# Reading a nanobody interface through its mutants

We start with a 123-residue nanobody modelled against a Protochlamydia protein containing a type I restriction enzyme R protein N-terminal domain. Every structure and binding outcome here is a computational prediction, and none comes from an assay.

Target: MSEPCQLFCSVRKKWIASTPEEKVRQGLLVHMTHNLGYPSGSLALEIILSQIPHLRHIPSYQIPNRRADLIVLVPGLHPNYPLYPLLLIECKAIAITTKVIRQVVGYNQHLQACFIGVANENERRVGWQHPVQKDYHFLAELPPYEILLKQGRLMYTHITQTLS

Starting nanobody: QVQLQESGGGLVQAGGSLRLTCALSERVSSDYSLGWFRQPPGKEREFVASLVLALDWPHYTDSVKGRFTISRDNAENTLYLQMNSLKTEDTAVYYCAAAPSSGSPSSENYKYWGQGTQVTVSS

Computed backbone of the complex, before any changes:
């Protein structure tokens, strides 16, 4: 018996090719929405980086011609942008290596999401940039939405107070 | 080398409350987790609660959820465990611990440990 050629994606509302990476992505979406409280409406999949609202003002030649695998977009998070990325996750069908981590960190140099993540079938890692040392630190689990949202909002509280 | 010192243990009646304090000798990086473990009489040391500092994200073992609260005072380099509705099965030596860079509840990931404080819950 062959496996189905396609999977239905409830976020994109369409049938998608059933690749190993897509299976990882769909499992992650179910876990995020059913167990971790991520709103379905906050999730965006395979979005071209230059089309994300907070990057539209940057010349397209300065932004990689790439798609973000999974991004959590939140209104009212950043004082200067009505919609801002709280979390970027890259889904992989392979082991999470140092090379994979460097790729995601590299993407975030342009995207500037509050948090980054990498997931495969067996594990999920979520990282953030240390505010002083500027290197990335990782946790070997994906926190609930409300935990990341609270911390993301705190990242910009100092900026708002300084401008006032 | 951070050093940890617990205090606040003692004898308390079932249904009572106790607040454990863990003094850290120095401020730790925000990528640490701080935790509480306990060793009941004749049993192995077990996880009670932890706090992932970077995210202010607490974790609790099922038997203490809703009764115990982990918190910290960053200005005082102090971790707390507020224990309410205490039960006789909460009787144990309680240990404070610190883990660089890991949120895991596993004791193998905790590098620095206190000496322990006895909590005894009488019926």
């Amino acid at each position: 018996m062959s496996e189905p050629c396609q999977l239905f994606c409830s976020v994109r509302k369409k049938w998608i090719a059933s690749t190993p990476e897509e299976k990882v992505r769909q499992g992650l979406l179910v876990h995020m929405t059913h167990n971790l409280g991520y709103p379905s409406g906050s999730l965006a999949l395979e979005i071209i980086l230059s089309q994300i609202p907070h990057l539209r003002h940057i010349p397209s030649y300065q932004i990689p011609n790439r798609r973000a695998d999974l991004i959590v977009l939140v209104p009212g998070l950043h004082p200067n942008y009505p919609l801002y990325p709280l979390l970027l996750i890259e889904c992989k069908a392979i082991a999470i290596t140092t090379k994979v981590i460097r790729q995601v960190v590299g993407y975030n140099q342009h995207l500037q999401a509050c948090f980054i993540g990498v997931a495969n079938e067996n594990e999920r890692r979520v990282g953030w940039q240390h505010p002083v040392q500027k290197d990335y630190h990782f946790l070997a689990e994906l926190p609930p939405y409300e935990i990341l949202l609270k911390q993301g909002r705190l990242m910009y509280t100092h900026i708002t107070q300084t401008l006032s | 080398q951070v050093q940890l010192q617990e205090s606040g243990g003692g004898l308390v009646q079932a249904g009572g409350s106790l607040r454990l304090t863990c003094a850290l000798s120095e401020r730790v990086s925000s990528d640490y987790s701080l935790g509480w473990f306990r060793q009941p009489p004749g049993k192995e040391r077990e996880f009670v609660a932890s706090l992932v500092l970077a995210l202010d994200w607490p974790h609790y073992t099922d038997s203490v959820k809703g009764r115990f609260t982990i918190s910290r005072d960053n200005a005082e380099n102090t971790l707390y465990l507020q224990m309410n509705s205490l039960k006789t099965e909460d009787t144990a030596v309680y240990y404070c611990a610190a883990a660089p860079s890991s949120g895991s509840p596993s004791s193998e990931n905790y590098k620095y440990w206190g000496q322990g404080t006895q909590v005894t819950v009488s019926s």

Numbering runs sequentially along each chain, without an antibody scheme. Mutations are always in the binder, and every residue named from 115 upward is the target's.

The binder's CDR2 loop supplies most of the initial contact. Val52 rests on the target's Leu139 and Ala54 on Trp128. Leu55 nestles among Phe115, Pro143, Ile147, Leu148 and Gln151, and its backbone hydrogen-bonds to Gln151. Asp56 forms a salt bridge with Lys150, while Trp57 covers Leu139, Glu141, Pro143, Pro144 and Ile147. From CDR1, Asp31 hydrogen-bonds to His137.

Each mutant is built on the running best, initially this design, and compared with it.

## Asp31→His + Trp57→Leu

Q: True or false: Asp31→His + Trp57→Leu boosts predicted affinity.

A: False; it drops sharply, and no reliable pose emerges. Leucine probably cannot cover the surface that tryptophan spans from the target's Leu139 to Ile147, though replacing His137's hydrogen-bond partner may also matter.

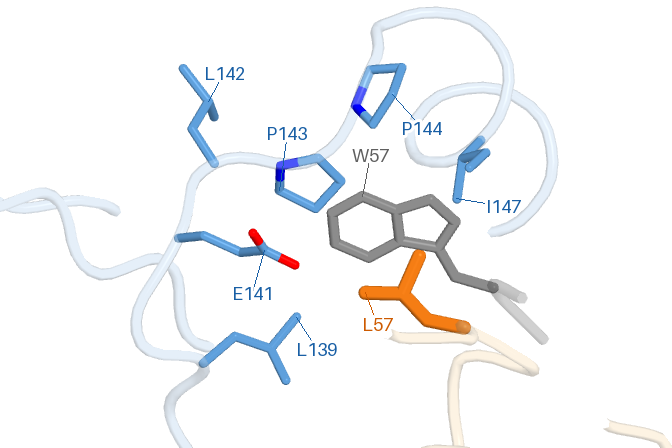
Trp57→Leu near target Leu139, Pro143 and Ile147, with the old side chain gray, the new one orange and target residues blue. Each close-up shows one of several predicted models, with close polar atoms joined by dashes; a bond that most other predictions lack is treated as absent in the text.

## Val52→Ser + Ala99→Val

Q: How do Val52→Ser + Ala99→Val affect the computed thermodynamic favourability of binding?

A: It falls steeply, leaving no trustworthy complex. Serine puts a hydroxyl where valine meets the target's greasy Leu139, a plausible mismatch. Ala99 has no lasting target contact, but a larger residue could disturb CDR3.

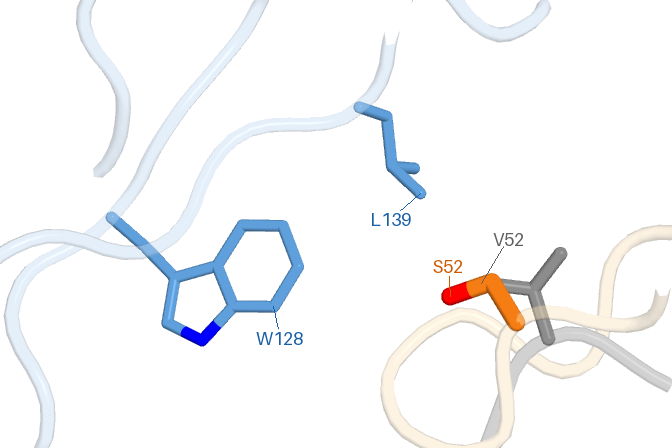
Val52→Ser beside target Trp128 and Leu139.

## Ser30→Asp + Val52→Ser + Leu55→Phe + Glu108→Pro

Q: Should Ser30→Asp + Val52→Ser + Leu55→Phe + Glu108→Pro count as a predicted gain-of-binding mutant?

A: No, it is predicted to lose heavily, and its placement is uncertain. Ser52 recurs, again suggesting that the target's Leu139 needs a nonpolar partner, but the four mutations cannot be separated.

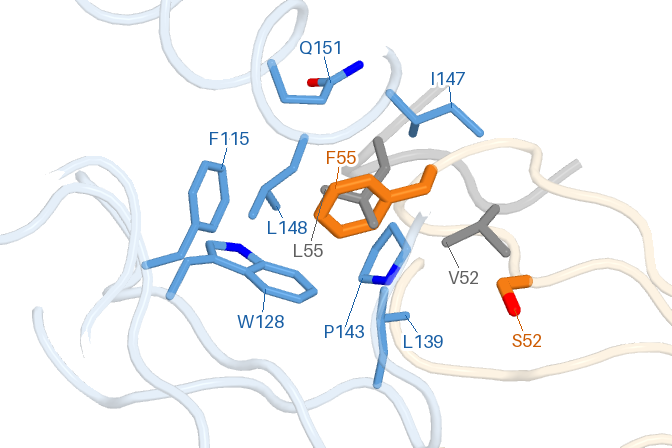
Leu55→Phe and Val52→Ser with target Phe115, Leu139 and Ile147.

## Ser30→Asp + Tyr32→Thr + Leu55→Phe + Gly103→Thr

Q: Would Ser30→Asp + Tyr32→Thr + Leu55→Phe + Gly103→Thr change predicted binding?

A: No, essentially not. Phe55 keeps leucine's neighbours and adds the target's Trp128 and Leu139. Thr103 lies against Leu139 and hydrogen-bonds to Glu141, while positions 30 and 32 contribute little. Losing the salt bridge from Asp56 to Lys150 may offset those gains. Asp30 and Phe55 are tolerated here, pointing to Ser52 or Pro108 in the previous mutant. We keep the starting design.

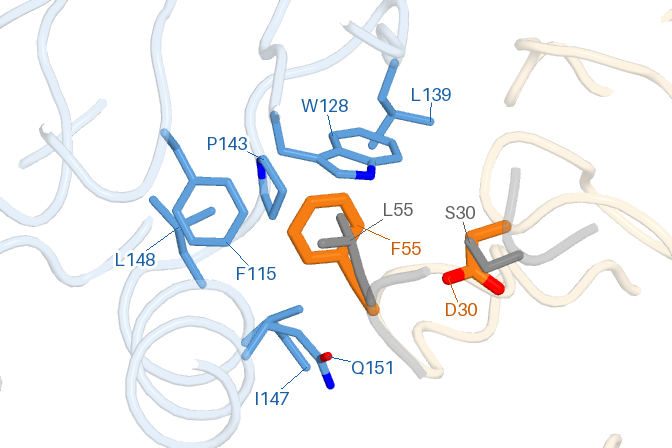
Leu55→Phe and Ser30→Asp with target Phe115, Trp128 and Leu139.

## Asp31→Tyr + Ala54→Phe

Q: Our budget covers only mutants predicted to bind better. Does Asp31→Tyr + Ala54→Phe qualify?

A: It qualifies; predicted binding rises. Where alanine reaches only the target's Trp128, Phe54 also meets Phe115, Gln151 and Met155, a largely nonpolar patch suited to an aromatic ring. Tyr31 gives up the His137 hydrogen bond but lies against Trp128, His130 and His137. Leu55 loses its backbone bond to Gln151. Either ring could be responsible, and both enter the running best.

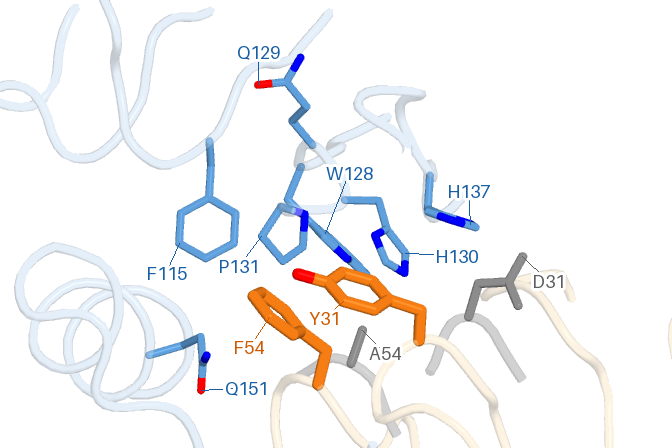
Ala54→Phe and Asp31→Tyr with target Phe115, Trp128, His130 and His137.

## Ser102→Val

Q: True or false: Ser102→Val raises predicted affinity.

A: False; it stays level. Valine loses serine's contact with the target's Trp128 and Leu139, while Tyr31 gains a hydrogen bond to the Gln129 backbone, perhaps compensating. Ser102 stays.

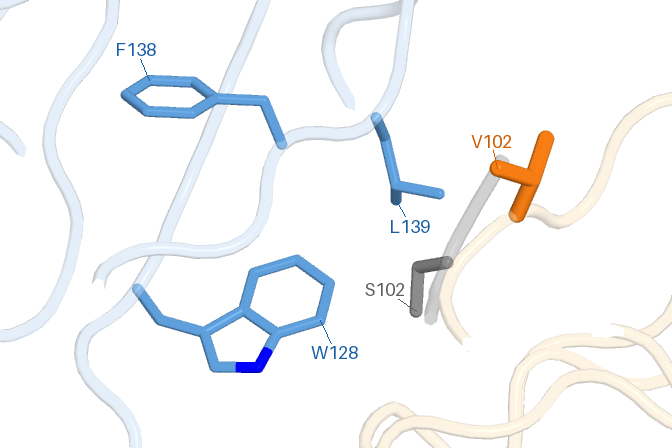
Ser102→Val near target Trp128, Phe138 and Leu139.

## Arg27→Tyr + Phe54→Met + His59→Lys + Ser102→Leu

Q: What do Arg27→Tyr + Phe54→Met + His59→Lys + Ser102→Leu do to the modelled favourability of binding?

A: It goes down. Met54 retains the target's Trp128 and Gln151 but loses Phe115 and Met155, so a flexible chain may fill this patch less well than a ring. Lys59 turns a hydrogen bond with Glu141 into a salt bridge, Leu102 shifts onto Phe138, and position 27 stays out of contact. The new charge pair does not rescue the combination.

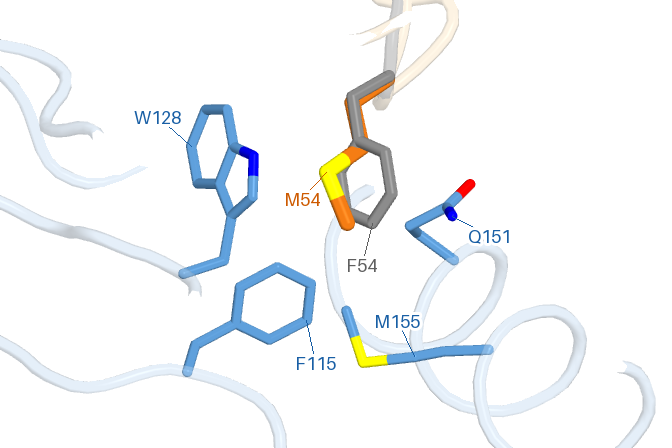
Phe54→Met among target Phe115, Trp128, Gln151 and Met155.

## Arg27→Leu + Trp57→Ile

Q: Is Arg27→Leu + Trp57→Ile a predicted gain-of-binding mutant?

A: No, the predicted loss is large, with no dependable pose. Since Arg27 makes no lasting target contact, suspicion falls on Ile57. Like leucine, it is hydrophobic but lacks the broad face that tryptophan lays over the target's Pro143 and Pro144.

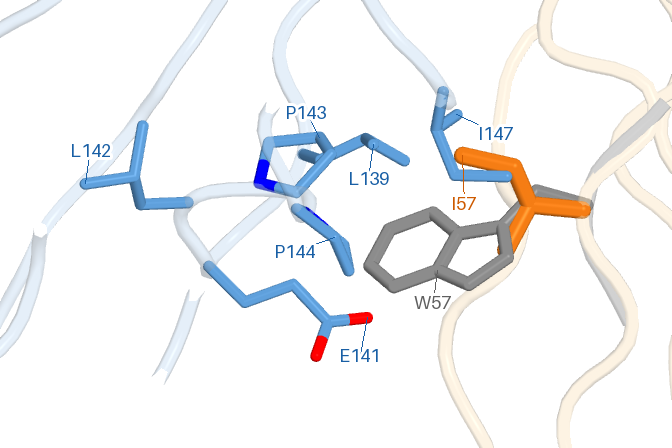
Trp57→Ile, laid onto the earlier design's pose, near target Leu139, Pro143 and Pro144.

## Ser29→Lys

Q: Would Ser29→Lys bind any differently from the running best in the model?

A: No, predicted binding is about the same. Serine only grazes the target's His130, and lysine only grazes Gln133. A charge at the rim probably remains in water, so we keep Ser29.

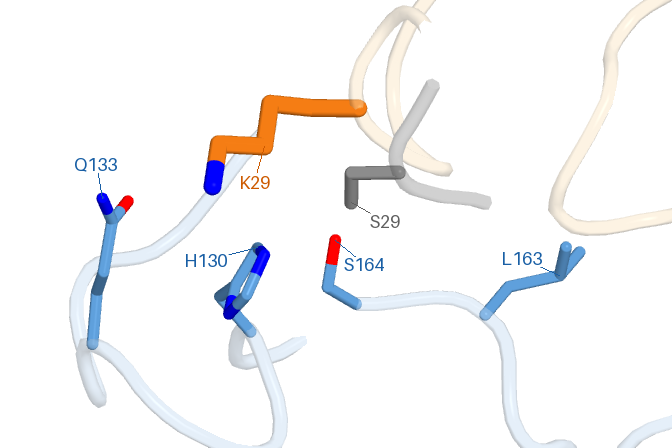
Ser29→Lys near target His130 and Gln133.

## Tyr31→Asp + Phe54→Pro

Q: If we pay only for predicted improvements, does Tyr31→Asp + Phe54→Pro qualify?

A: It doesn't; predicted binding collapses, with no clear docking position. This is simply the starting design with proline for Ala54, which implicates the proline. Besides lacking a ring that reaches the target's Phe115, it constrains the backbone and may distort CDR2.

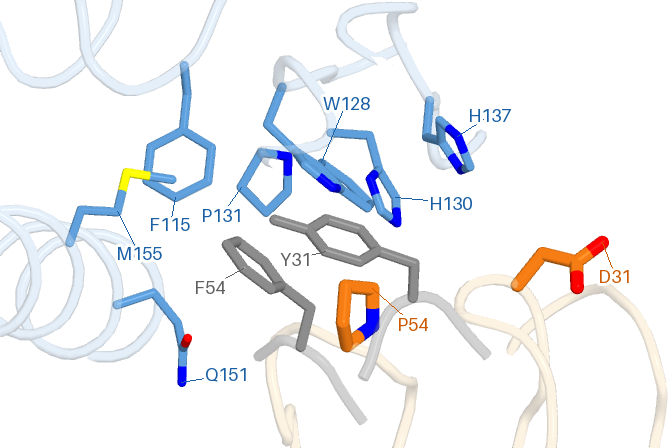
Phe54→Pro and Tyr31→Asp with target Phe115, Trp128 and His137.

## Tyr31→Ser + Phe54→Ala

Q: True or false: Tyr31→Ser + Phe54→Ala increases predicted affinity.

A: False; it decreases. Ser31 keeps only the target's His137, and Ala54 only Trp128. Leu55 picks up Leu139 and recovers its backbone bond to Gln151, apparently too little to repay the removal of both rings.

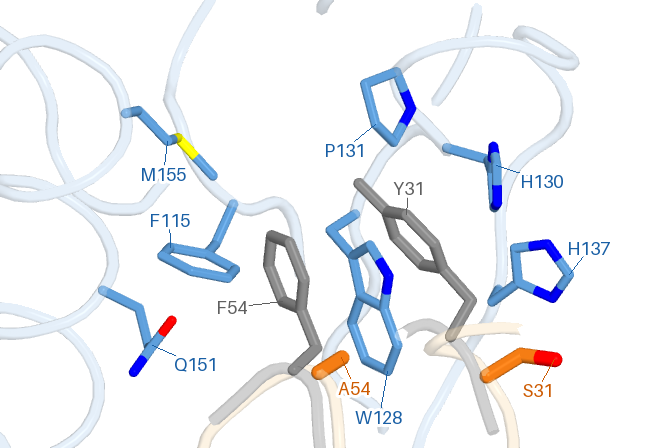
Phe54→Ala and Tyr31→Ser with target Phe115, Trp128 and His137.

## Ser30→Asp + Tyr31→Asp + Phe54→Pro + Leu55→Phe

Q: How does the computed favourability of binding respond to Ser30→Asp + Tyr31→Asp + Phe54→Pro + Leu55→Phe?

A: It plunges, and the pose is unreliable. Adding Asp30 and Phe55 does not rescue the Asp31 and Pro54 pair. If proline bends CDR2 out of shape, a larger neighbour would have little chance of seating properly.

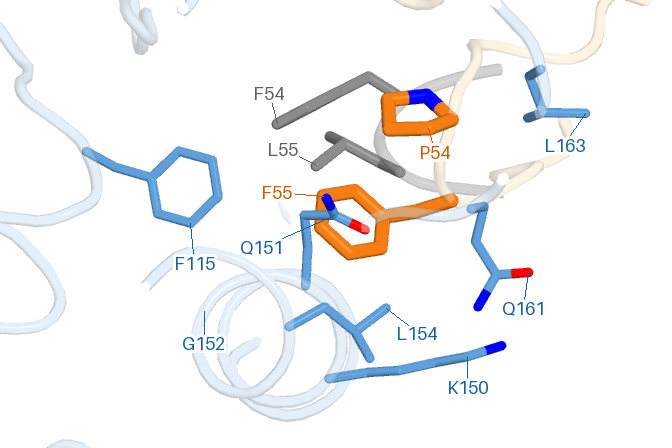
Leu55→Phe and Phe54→Pro, laid onto the earlier design's pose, near target Phe115, Lys150 and Gln151.

## Tyr31→Ser

Q: Should Tyr31→Ser be considered a predicted gain-of-binding mutant?

A: Yes, it gains predicted binding and becomes the running best. Serine keeps the target's His137 while giving up Trp128 and His130, so the contacts do not explain the gain.

Now recall Tyr31→Ser + Phe54→Ala. It differs from this mutant only at position 54 and fares worse, which isolates the value of Phe54.

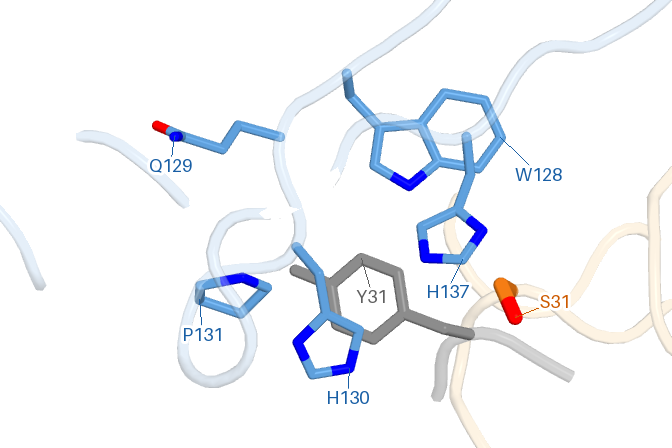
Tyr31→Ser beside target Trp128, His130 and His137.

## Ser31→Leu + Leu55→Phe + Trp57→Tyr + Ser102→Arg

Q: Would Ser31→Leu + Leu55→Phe + Trp57→Tyr + Ser102→Arg alter predicted binding?

A: Yes, it becomes far weaker, with no credible pose. Tyrosine is aromatic but smaller than tryptophan, and may leave the target's proline-rich loop poorly covered. Extra bulk near His137 or a charge near Leu139 could also be responsible.

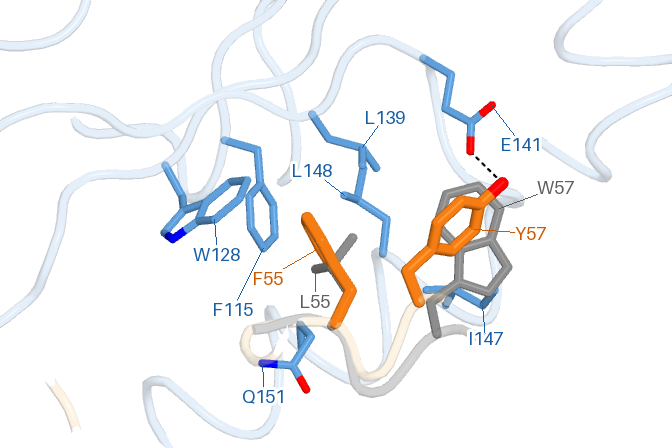
Leu55→Phe and Trp57→Tyr with target Phe115, Leu139 and Ile147.

## Val52→Ile + Leu55→Phe + Gly103→Val + Tyr110→Gly

Q: On a budget reserved for predicted gains, does Val52→Ile + Leu55→Phe + Gly103→Val + Tyr110→Gly qualify?

A: It does; predicted binding goes up. Ile52 remains on the target's Leu139, and Phe55 again extends to Trp128 and Leu139. Val103 brushes Ala140, while position 110 stays clear of the target.

Elsewhere, Ser31 gains a hydrogen bond to His137. Ser101 bonds to the Phe138 backbone and takes over the Leu139 contact from Ser102. Fuller packing and a better seated CDR3 may both help, but no single mutation earns the credit. All four join the running best.

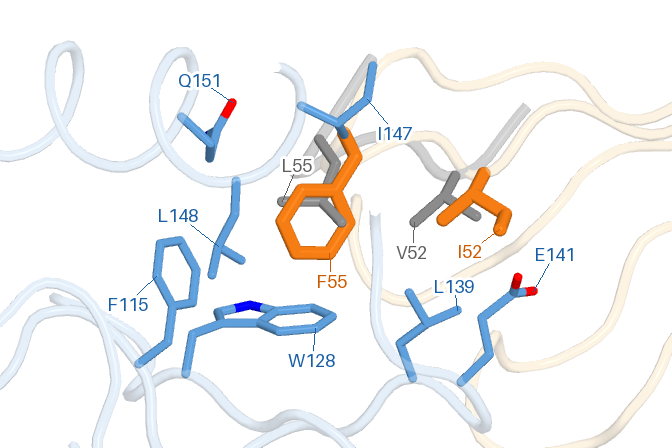
Leu55→Phe and Val52→Ile with target Phe115, Trp128 and Leu139.

## Ile52→Arg + Phe54→Ala

Q: True or false: Ile52→Arg + Phe54→Ala improves predicted affinity.

A: False; it falls drastically, and no convincing complex forms. Ala54 still allows a pose in earlier designs, so the long, charged Arg52 against the target's Leu139 probably compounds the loss of the ring.

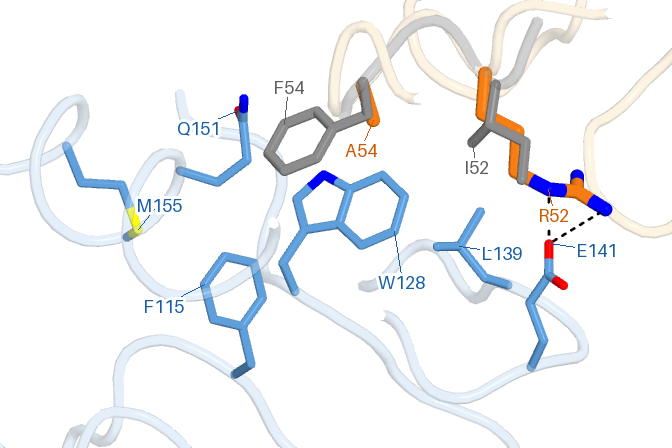
Phe54→Ala and Ile52→Arg with target Phe115, Trp128 and Leu139.

## Ser31→Asn + Phe54→Met + Phe55→Ile + His59→Asn

Q: How do Ser31→Asn + Phe54→Met + Phe55→Ile + His59→Asn affect the modelled favourability of binding?

A: It drops a long way, leaving the placement in doubt. Both rings facing the target's Phe115 and Trp128 disappear, and the hydrogen-bond partners of His137 and Glu141 change. Poorer packing is a likely contributor, though the effects are entangled.

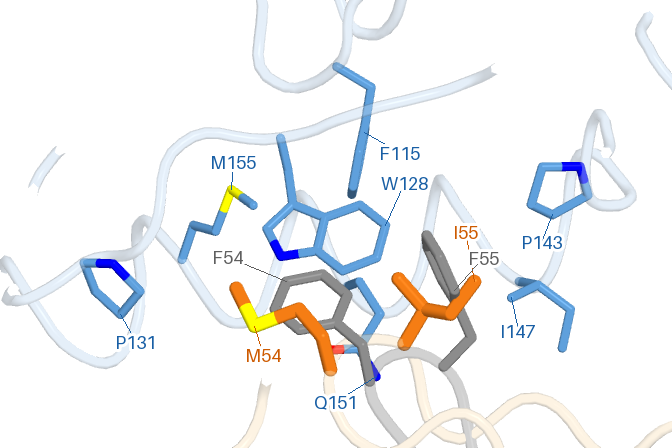
Phe55→Ile and Phe54→Met with target Phe115, Trp128 and Ile147.

## Phe54→Asn

Q: Is Phe54→Asn a predicted gain-of-binding mutant?

A: No, it loses predicted binding. Asn54 keeps the target's Trp128 and makes a backbone hydrogen bond to Gln151, but no longer lies against Phe115 or Gln151. Ser102 also loses its packing against Phe138. A polar bond seems a poor exchange for the ring's nonpolar surface.

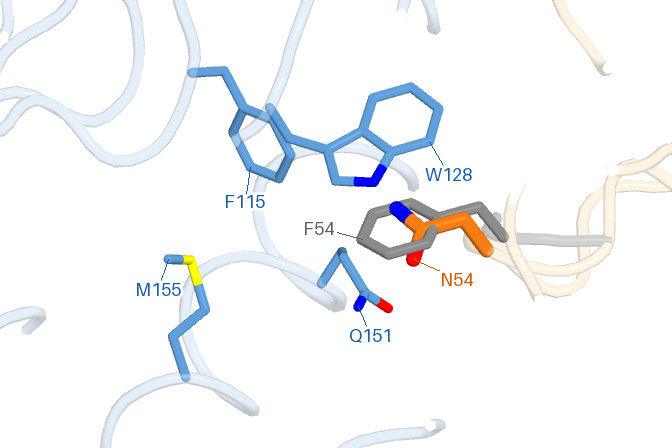
Phe54→Asn among target Phe115, Trp128, Gln151 and Met155.

## The resulting design

The overall best differs from the start by Asp31→Ser + Val52→Ile + Ala54→Phe + Leu55→Phe + Gly103→Val + Tyr110→Gly. It is predicted to bind far better, and its interface is modelled with confidence.

Final nanobody: QVQLQESGGGLVQAGGSLRLTCALSERVSSSYSLGWFRQPPGKEREFVASLILFFDWPHYTDSVKGRFTISRDNAENTLYLQMNSLKTEDTAVYYCAAAPSSVSPSSENGKYWGQGTQVTVSS

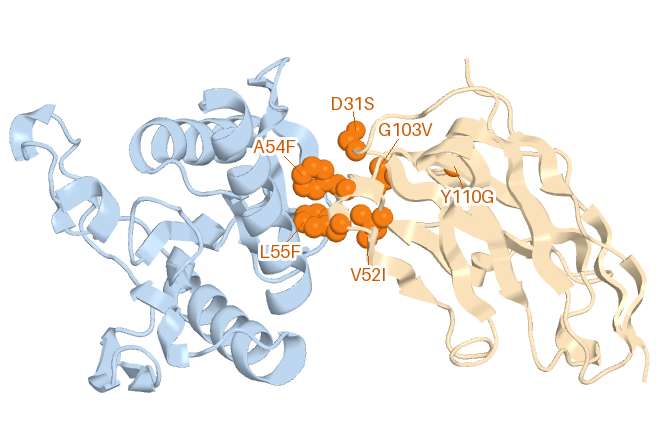
The whole final complex, with the target pale blue, the binder pale orange and the side chains that differ from the start as orange spheres.

## What this target wants from a binder

The predictions favor a hydrophobic, aromatic CDR2 covering the target's strands and neighbouring helix. Phe54, against Phe115, Trp128 and Gln151, has the clearest support. Position 55 suits leucine or phenylalanine, and position 52 suits valine or isoleucine against Leu139. Trp57 spans the loop around Pro143, and every mutant replacing it fares far worse, though always alongside other mutations.

Around that core, the models favor small polar residues: Ser31 at the target's His137, and Ser101 and Ser102 making hydrogen bonds with the backbone at Phe138 and Ala140. The binder's His59 adds a hydrogen bond to Glu141.

The predictions argue against proline or a small or polar residue at 54, a polar or charged residue at 52, and anything smaller at 57. Extra contacts alone do not ensure better predicted binding, as tyrosine at 31 shows.